Biochemist: The surface our nanobody covers takes in an exposed strand and a short neighbouring helix on the target, a DUF7253 domain-containing protein.

The target sequence is MSRFYGAIGFARQEQTAPGVYSDTIVEKDYRGELIQNMVRWDSKDSVNDDMRISNTLSIIADPYSQNHISEMRYVVWLGKKWKITSVTVERPRLKLELGGLYQ

The starting nanobody is EVQLQASGGGLVQAGGSLRLSCAASRSLFRGYTLGWYRQAPGKQRELVASINNDGLRIYPDSVKGRFAISRDNAENTVYLQMNSLKPEDTAVYYCNTADYNGREFWGQGTQVTVSS

Computed backbone of the complex, before any changes:
Amino acid sequence: MSRFYGAIGFARQEQTAPGVYSDTIVEKDYRGELIQNMVRWDSKDSVNDDMRISNTLSIIADPYSQNHISEMRYVVWLGKKWKITSVTVERPRLKLELGGLYQ
Amino acid sequence: EVQLQASGGGLVQAGGSLRLSCAASRSLFRGYTLGWYRQAPGKQRELVASINNDGLRIYPDSVKGRFAISRDNAENTVYLQMNSLKPEDTAVYYCNTADYNGREFWGQGTQVTVSS
Repeated sequence: MSRFYGAIGFARQEQTAPGVYSDTIVEKDYRGELIQNMVRWDSKDSVNDDMRISNTLSIIADPYSQNHISEMRYVVWLGKKWKITSVTVERPRLKLELGGLYQ
Repeated sequence: EVQLQASGGGLVQAGGSLRLSCAASRSLFRGYTLGWYRQAPGKQRELVASINNDGLRIYPDSVKGRFAISRDNAENTVYLQMNSLKPEDTAVYYCNTADYNGREFWGQGTQVTVSS
């Protein structure tokens, strides 16, 4: 379990003209705890294949994140944007499941 | 106008599983969020799972680890897999969809009863 401090990206949809919508990214910083297991690779494999990535992040929620859960898209970690695939509300925290890279 | 039909409810023993389905009467719009709600007698309707157009799934703590929502856009259907059911999960379950403007469409409910 590792301490986390980093950005979370939200995509807010805005109407820029009648019937025309675009997404605006809002990034805000959050504190929390990242649970990470070591990577287990099986590409033929590997001598060291006894580990798995469990990419779960528990953040301390604020009013913005609580009101914009459906807009959550990615977590910035290790210089990359990681897609958020699931959110469980565990007040006062949000538990985020991370998947692959965010496009 | 969209009509939603929820099905799959029934009587099940505690610890059991059920899978609910919600089918749309016609093709749904890509911009819609889909959700499952439940209402027990004397209580307000509460969210148990939702999934947005990008596939983000949202759950309350009360069902964490036990319920899973999924959608099949080709069949205009959303599913709720309910595992490790408890008597407190007894309720009428409703599916809904909401568009970008917040307009909601609700299905008729399906009864889920969990006996101890």

Structural biologist: The binder's CDR2 loop pairs with target residues T85 to V89, backbone to backbone, and reaches I69 and S70 on the helix. Numbering is sequential along each chain, with no antibody scheme. All structures and binding changes here are computed, not measured.

Biochemist: Each round mutates the best binder so far, the parent. How does G55Q/I58Y change affinity?

Structural biologist: It probably lowers it sharply, and no reliable complex emerges. In the parent, G55 grazes the target's T85 and I58 rests against its I69. Both replacements are larger, so crowding is plausible at either site.

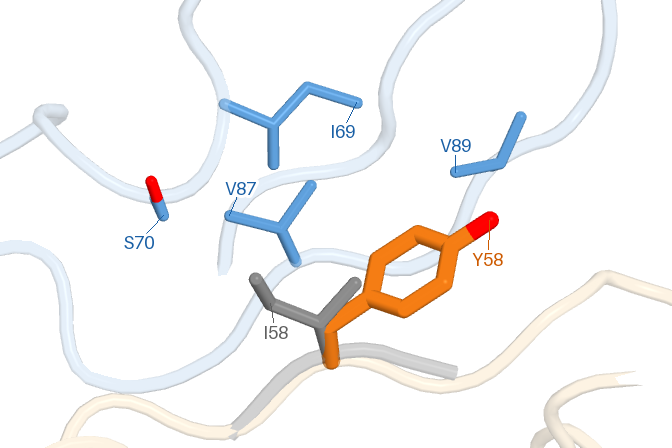
I58Y overlaid on the parent's pose near I69, S70, V87 and V89, with the old side chain gray, the new one orange and target residues blue. The close-ups each come from a single predicted structure, whose polar contacts are dashed; some don't hold up in repeat predictions, and the text doesn't count them.

Biochemist: Claim: N52D/I58H/Y59N/N101G binds better than the parent. Agree or disagree?

Structural biologist: Disagree; predicted binding is far worse, with no settled pose. The parent's N52 hydrogen-bonds to the target's S70 backbone, and Y59 pairs with V87 and V89, while N101 in CDR3 has no steady partner. Polar histidine may suit I69 poorly, but the mutations can't be separated.

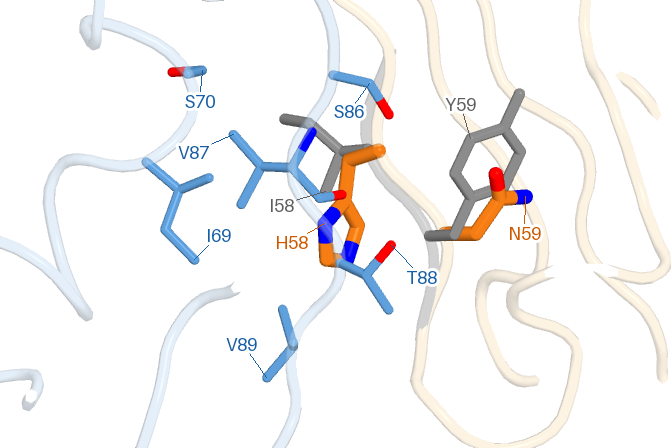
I58H/Y59N overlaid on the parent's pose near target I69, V87 and V89.

Biochemist: Does L56G/I58V/Y59F/Y100K cost us anything?

Structural biologist: Yes, heavily, and the prediction finds no dependable placement. The parent's L56 sits against target S70, I84, T85 and S86, bridging helix and strand. Glycine could leave a hole there, and valine shortens the side chain facing I69. Y100 has no lasting contact to lose.

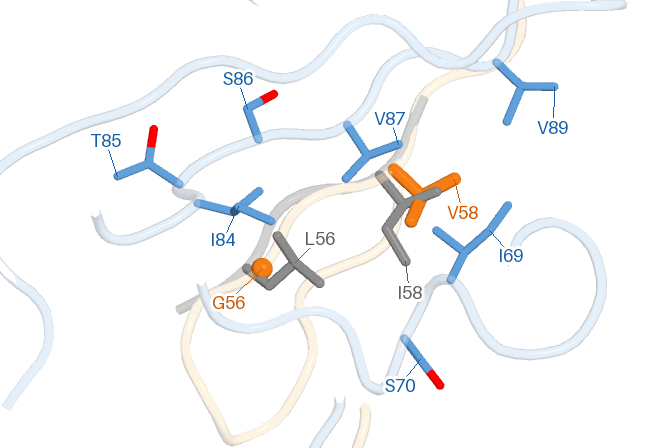
L56G/I58V overlaid on the parent's pose near target I69, S70 and I84.

Biochemist: What's the verdict on N52G/L56F/R57S/Y59F?

Structural biologist: Unfavourable, with much weaker predicted binding and an uncertain pose. Glycine removes the amide that bonds to the target's S70, and phenylalanine may not fit leucine's space. Binder positions 57 and 59 pair through their backbones, which could in principle survive substitution.

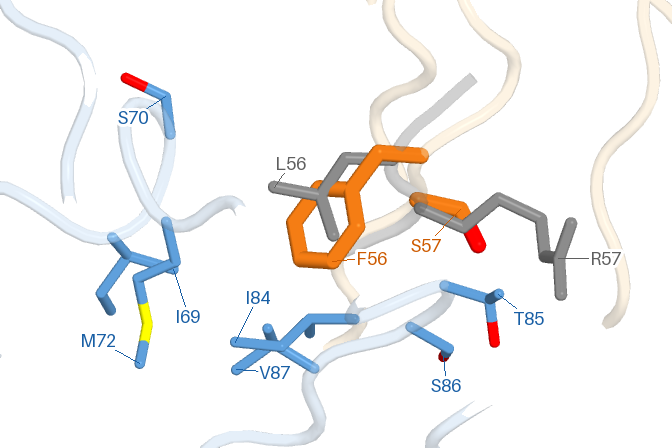
L56F/R57S overlaid on the parent's pose near target S70, I84 and T85.

Biochemist: I wonder whether L56F/Y59M makes a weaker binder.

Structural biologist: Yes, far weaker in the model, with no trustworthy pose. L56F recurs, strengthening the suspicion that a rigid ring fits badly between the target's S70 and I84. But binder Y59 changes both times too, so either could be responsible.

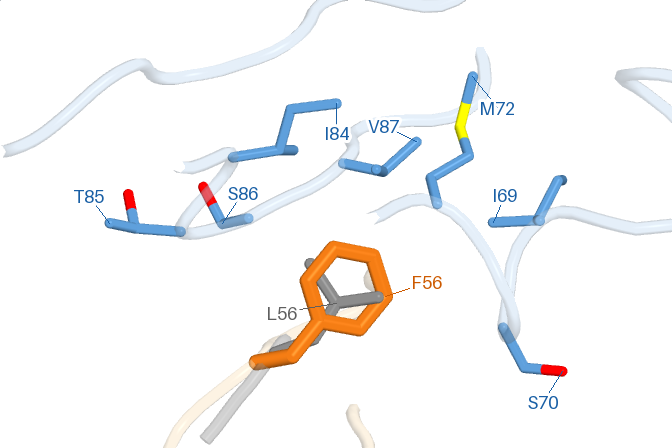
L56F beside target S70, M72, I84 and T85.

Biochemist: How does N52V/N101G affect affinity?

Structural biologist: It probably raises it greatly, and this becomes the parent. V52 trades asparagine's hydrogen bond for packing against target S70, and G101 just brushes Y21. Meanwhile the binder's Y32, in CDR1, gains packing on Q13 and hydrogen bonds to R73 and the S70 backbone. Either mutation may let that tyrosine settle in.

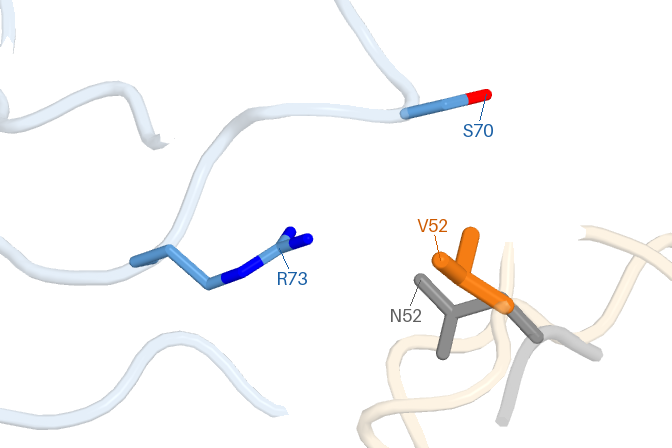
N52V beside target S70 and R73.

Biochemist: Claim: D54S/R57L improves on that parent. Agree?

Structural biologist: Agree, it's predicted to bind better, and both mutations carry forward. Binder position 54 exchanges a salt bridge with target R73 for a hydrogen bond, still packing against it. L57 keeps the backbone pairing with T85 and V87 and adds packing on S86. That extra burial may help, and the salt bridge appears dispensable.

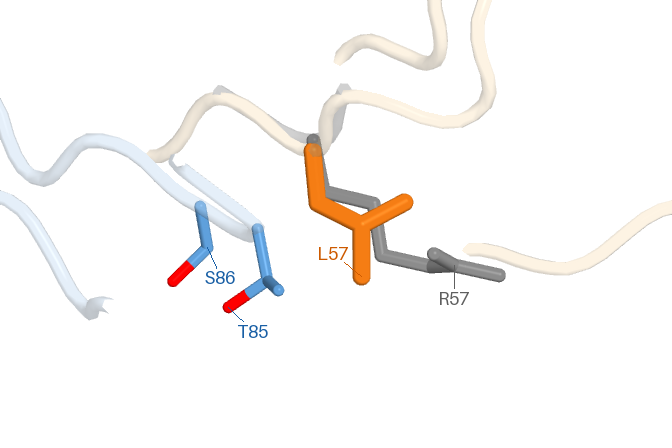
R57L beside target T85 and S86.

Biochemist: Is there a cost to I58L/Y59H?

Structural biologist: Yes, a large predicted loss, with no convincing pose. The parent's I58 now touches both I69 and S70 on the target. Leucine is similarly hydrophobic but branches differently, so shape may matter, unless histidine is disturbing the strand pairing at binder position 59.

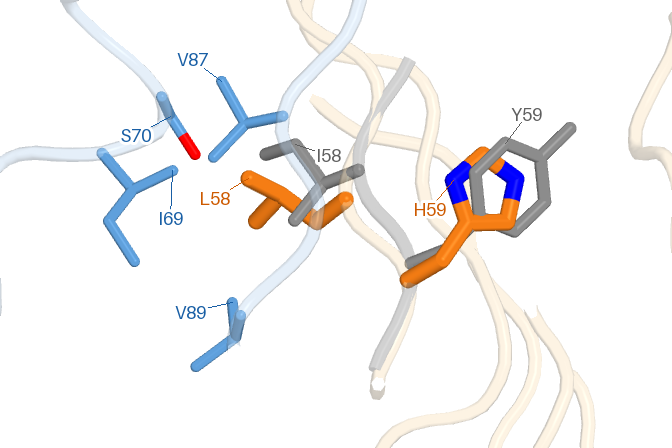
I58L/Y59H overlaid on the parent's pose near target I69, S70 and V89.

Biochemist: And the verdict on V52T/S54G?

Structural biologist: Unfavourable; modelled binding weakens. T52 still lies against target S70, but G54 loses serine's hold on R73, and binder Y32 leaves Q13. New hydrogen bonds, from binder K64 to T88 and Y100 to Q13, apparently don't compensate.

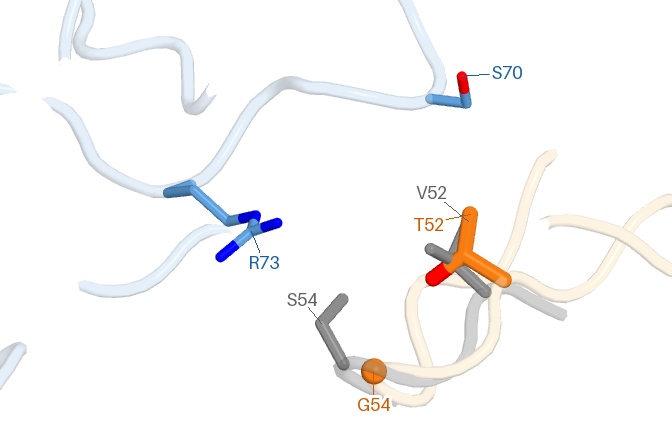
V52T/S54G beside target S70 and R73.

Biochemist: Could you tell me whether T33S/N53Q/S54P/E104Q weakens binding?

Structural biologist: It's predicted to, severely, leaving the pose unresolved. In the parent, T33 only skims target S70, and N53 and E104 make no steady contact. That makes proline the natural suspect: it lacks serine's hydroxyl for R73 and constrains the CDR2 turn.

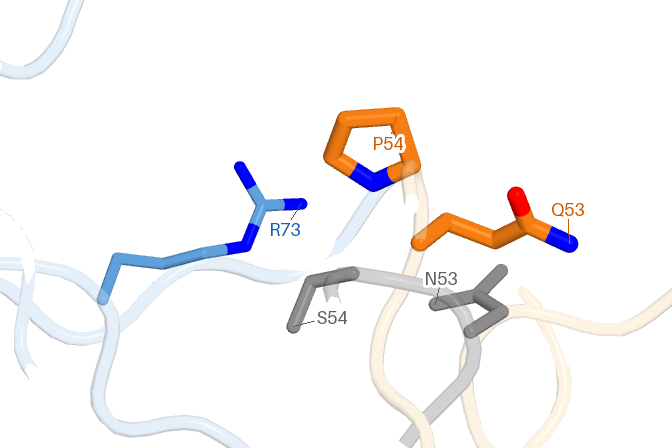
S54P/N53Q beside target R73.

Biochemist: What does T33S/S54P/A98V/D99T do to affinity?

Structural biologist: It probably lowers it greatly, and the binder docks differently. P54 leaves target R73 and faintly touches S86, V87 and T88, while V98, from a previously unengaged CDR3 position, meets R73 instead. S33 and T99 hold nothing. Proline is suspect again, though T33S accompanies it both times.

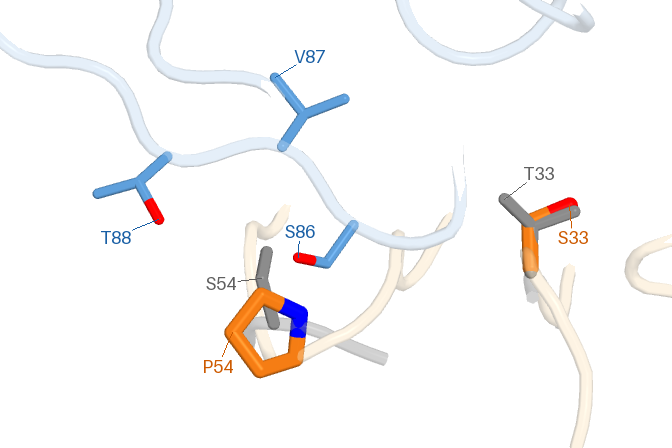
S54P/T33S near target S86, V87 and T88, with the parent overlaid on the new pose.

Biochemist: Claim: Y32E/T33H/L56W/Y59H is a better binder. Agree or disagree?

Structural biologist: Disagree; it's computed to be far worse, without a credible pose. Glutamate removes the binder ring that engages target Q13, S70 and R73. Tryptophan may also overfill the space at binder position 56, where leucine nestles against S70 and I84 through V87.

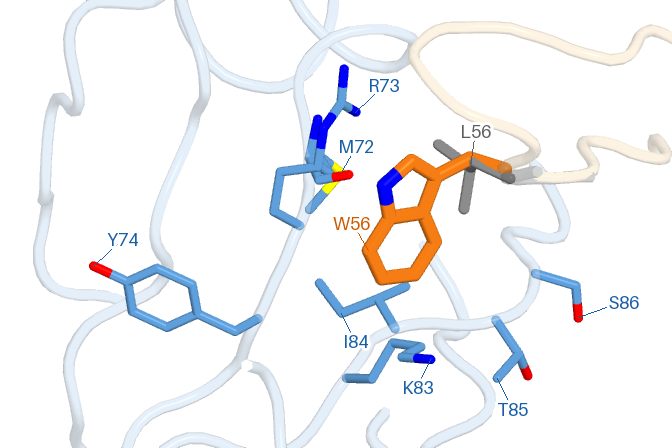
L56W overlaid on the parent's pose near target M72, R73 and I84.

Biochemist: Do we lose anything with I58V/Y100G?

Structural biologist: Yes, predicted binding falls. V58 keeps target I69 and picks up V87, but gives up S70. The parent's Y100 by now lies against target Y21, whereas glycine merely grazes Q13. Both mutations remove nonpolar surface, which could explain the drop.

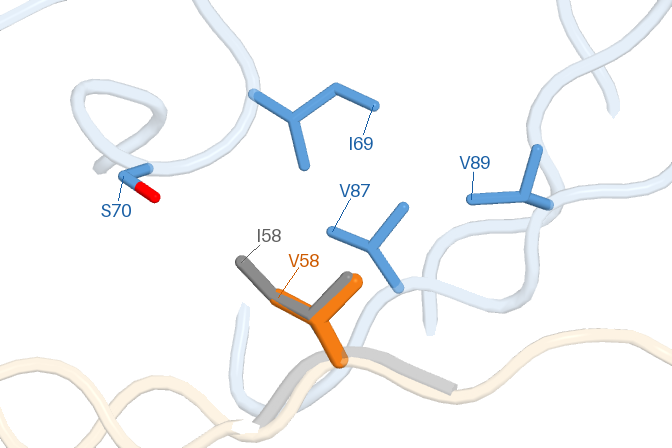
I58V beside target I69, S70 and V87.

Biochemist: What's your verdict on F29S/G31L/A98K/Y100F?

Structural biologist: Favourable: predicted binding improves, making this the parent. F100 packs against target Q13 as well as Y21, although binder Y32 loses its packing on S70. A ring without the hydroxyl may sit better there. Binder positions 29, 31 and 98 have no steady contact before or after, but could contribute by shaping the loops.

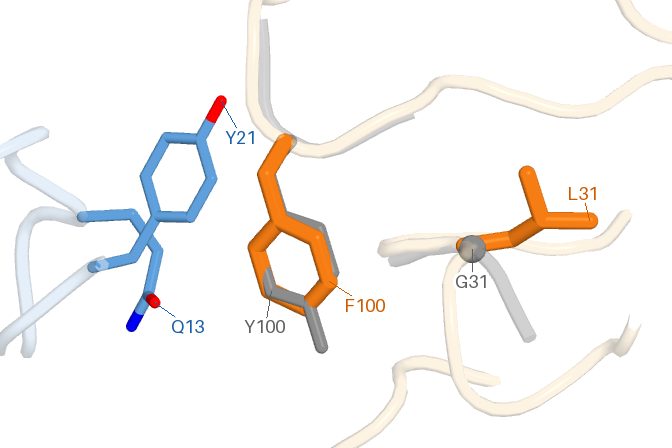
Y100F/G31L with target Q13 and Y21.

Biochemist: Might Y32E/L57N make it a weaker binder?

Structural biologist: Yes, much weaker by prediction. N57 retains leucine's backbone bonds and its contact with target S86. E32, however, hardly reaches S70, losing tyrosine's hydrogen bond there and its packing on Q13. The contacts point toward the missing tyrosine, though asparagine's polarity could also count.

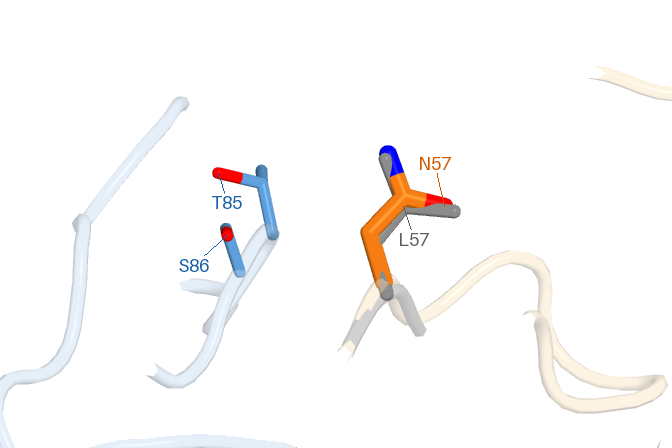
L57N beside target T85 and S86.

Biochemist: How does T33H/V52N change affinity?

Structural biologist: It probably lowers it steeply. H33 loses threonine's light touch on target S70. N52 regains its original hydrogen bond to the S70 backbone in place of valine's packing, and binder Y32 comes off Q13. This fits the idea that valine helps position Y32, without excluding an effect of histidine.

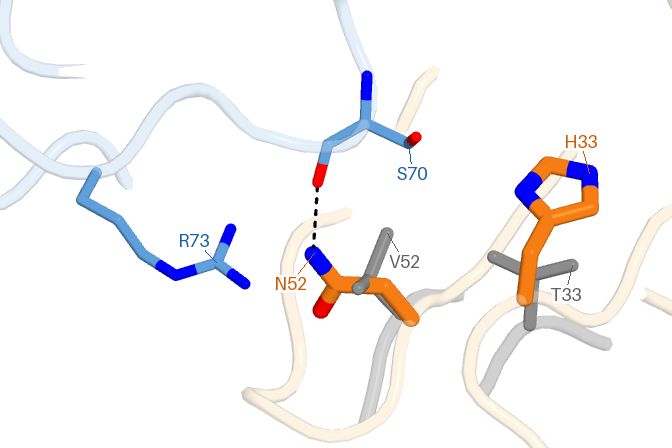
V52N/T33H beside target S70 and R73.

Biochemist: Claim: Y32F/I58N beats the parent. Agree?

Structural biologist: Disagree; predicted binding is far poorer, with no firm pose. Phenylalanine keeps the ring but lacks the hydroxyl that presumably bonds to the target's S70 backbone. Asparagine offers I69 a polar amide in place of hydrocarbon. Either could be costly.

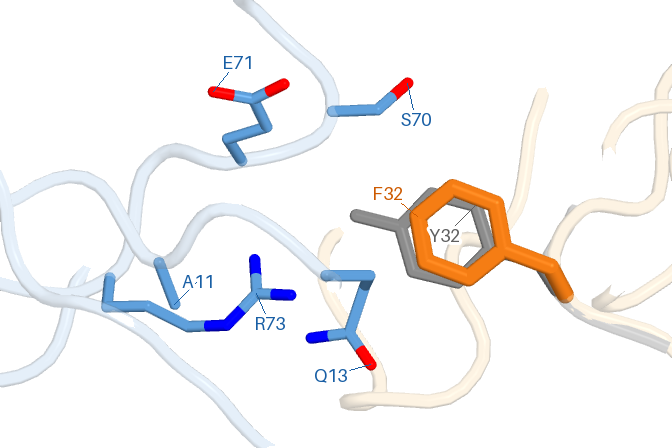
Y32F overlaid on the parent's pose near target Q13, S70 and R73.

Biochemist: Does Y32L/L56I/L57R/F100G cost us binding?

Structural biologist: Yes, the computed loss is large, and no pose stands out. The binder gives up both rings that meet target Q13, one of which also covers Y21. It also reshapes the side chain against I84 and returns arginine beside S86, so no single cause can be picked.

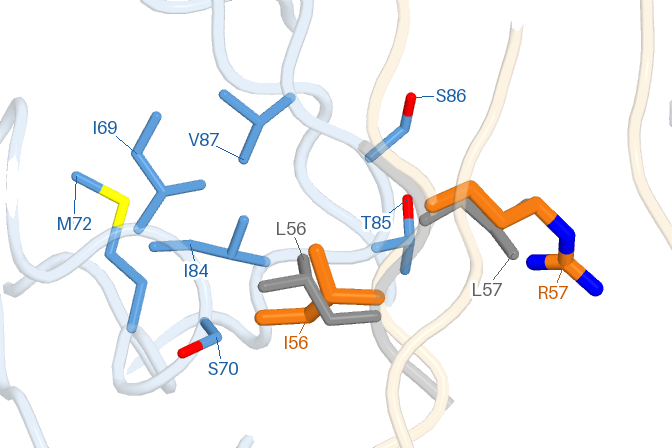
L56I/L57R beside target S70, I84 and S86.

Biochemist: And the verdict on V52A/L57V/Y59D/F100Y?

Structural biologist: Unfavourable, with far weaker predicted binding. A52 still touches target S70, D59 keeps its backbone pairing, and Y100 adds a hydrogen bond to Q13. But V57 loses the T85 bond and S86 packing, while binder Y32 gains contact with E71 and loses its bond to S70. Those losses may outweigh the gains.

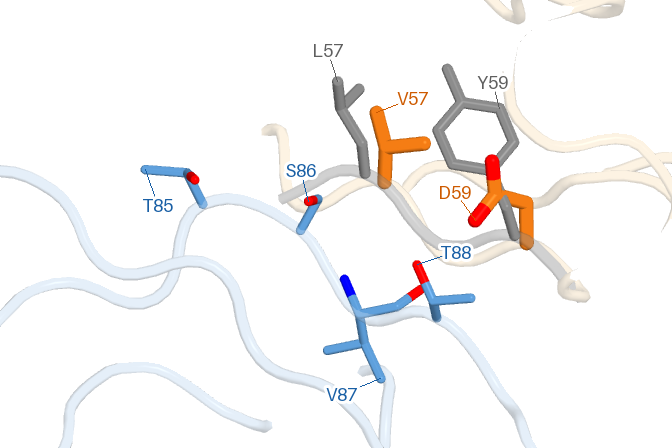
Y59D/L57V beside target T85, S86, V87 and T88.

Biochemist: Which design comes out best overall?

Structural biologist: The one combining N52V/N101G, D54S/R57L and F29S/G31L/A98K/Y100F. It's predicted to bind far better than the starting nanobody, with a confidently modelled interface.

Its sequence is EVQLQASGGGLVQAGGSLRLSCAASRSLSRLYTLGWYRQAPGKQRELVASIVNSGLLIYPDSVKGRFAISRDNAENTVYLQMNSLKPEDTAVYYCNTKDFGGREFWGQGTQVTVSS

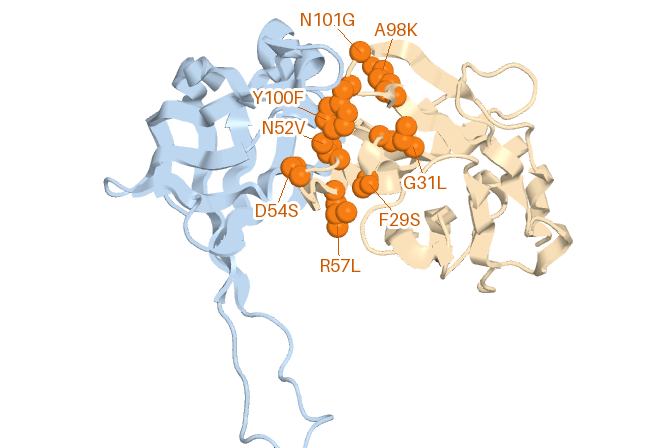
The final complex, with the target pale blue, the binder pale orange and side chains that differ from the start as orange spheres.

Biochemist: So what does this target want from a binder?

Structural biologist: The predictions favour a paired strand with closely fitting, mostly nonpolar side chains around it. Binder L57, Y59 and D61 make backbone bonds to target T85, V87 and V89, with framework K64 against S86 and T88. L56 bridges S70 and the strand, I58 covers I69 and S70, and V52 also meets S70. Every variant altering L56, I58 or Y59 fares worse, though the contacts don't explain why 59 should need tyrosine.

Around that core, the models favour a small polar serine at binder position 54 beside target R73, tyrosine at 32 to reach Q13 and the S70 backbone, and phenylalanine at 100 against Q13 and Y21. They argue against glycine or bulky rings at 56, polar residues at 58, proline or glycine at 54, and removing the ring at 32 or 100. Since the mutations always come in groups, each individual preference remains an inference.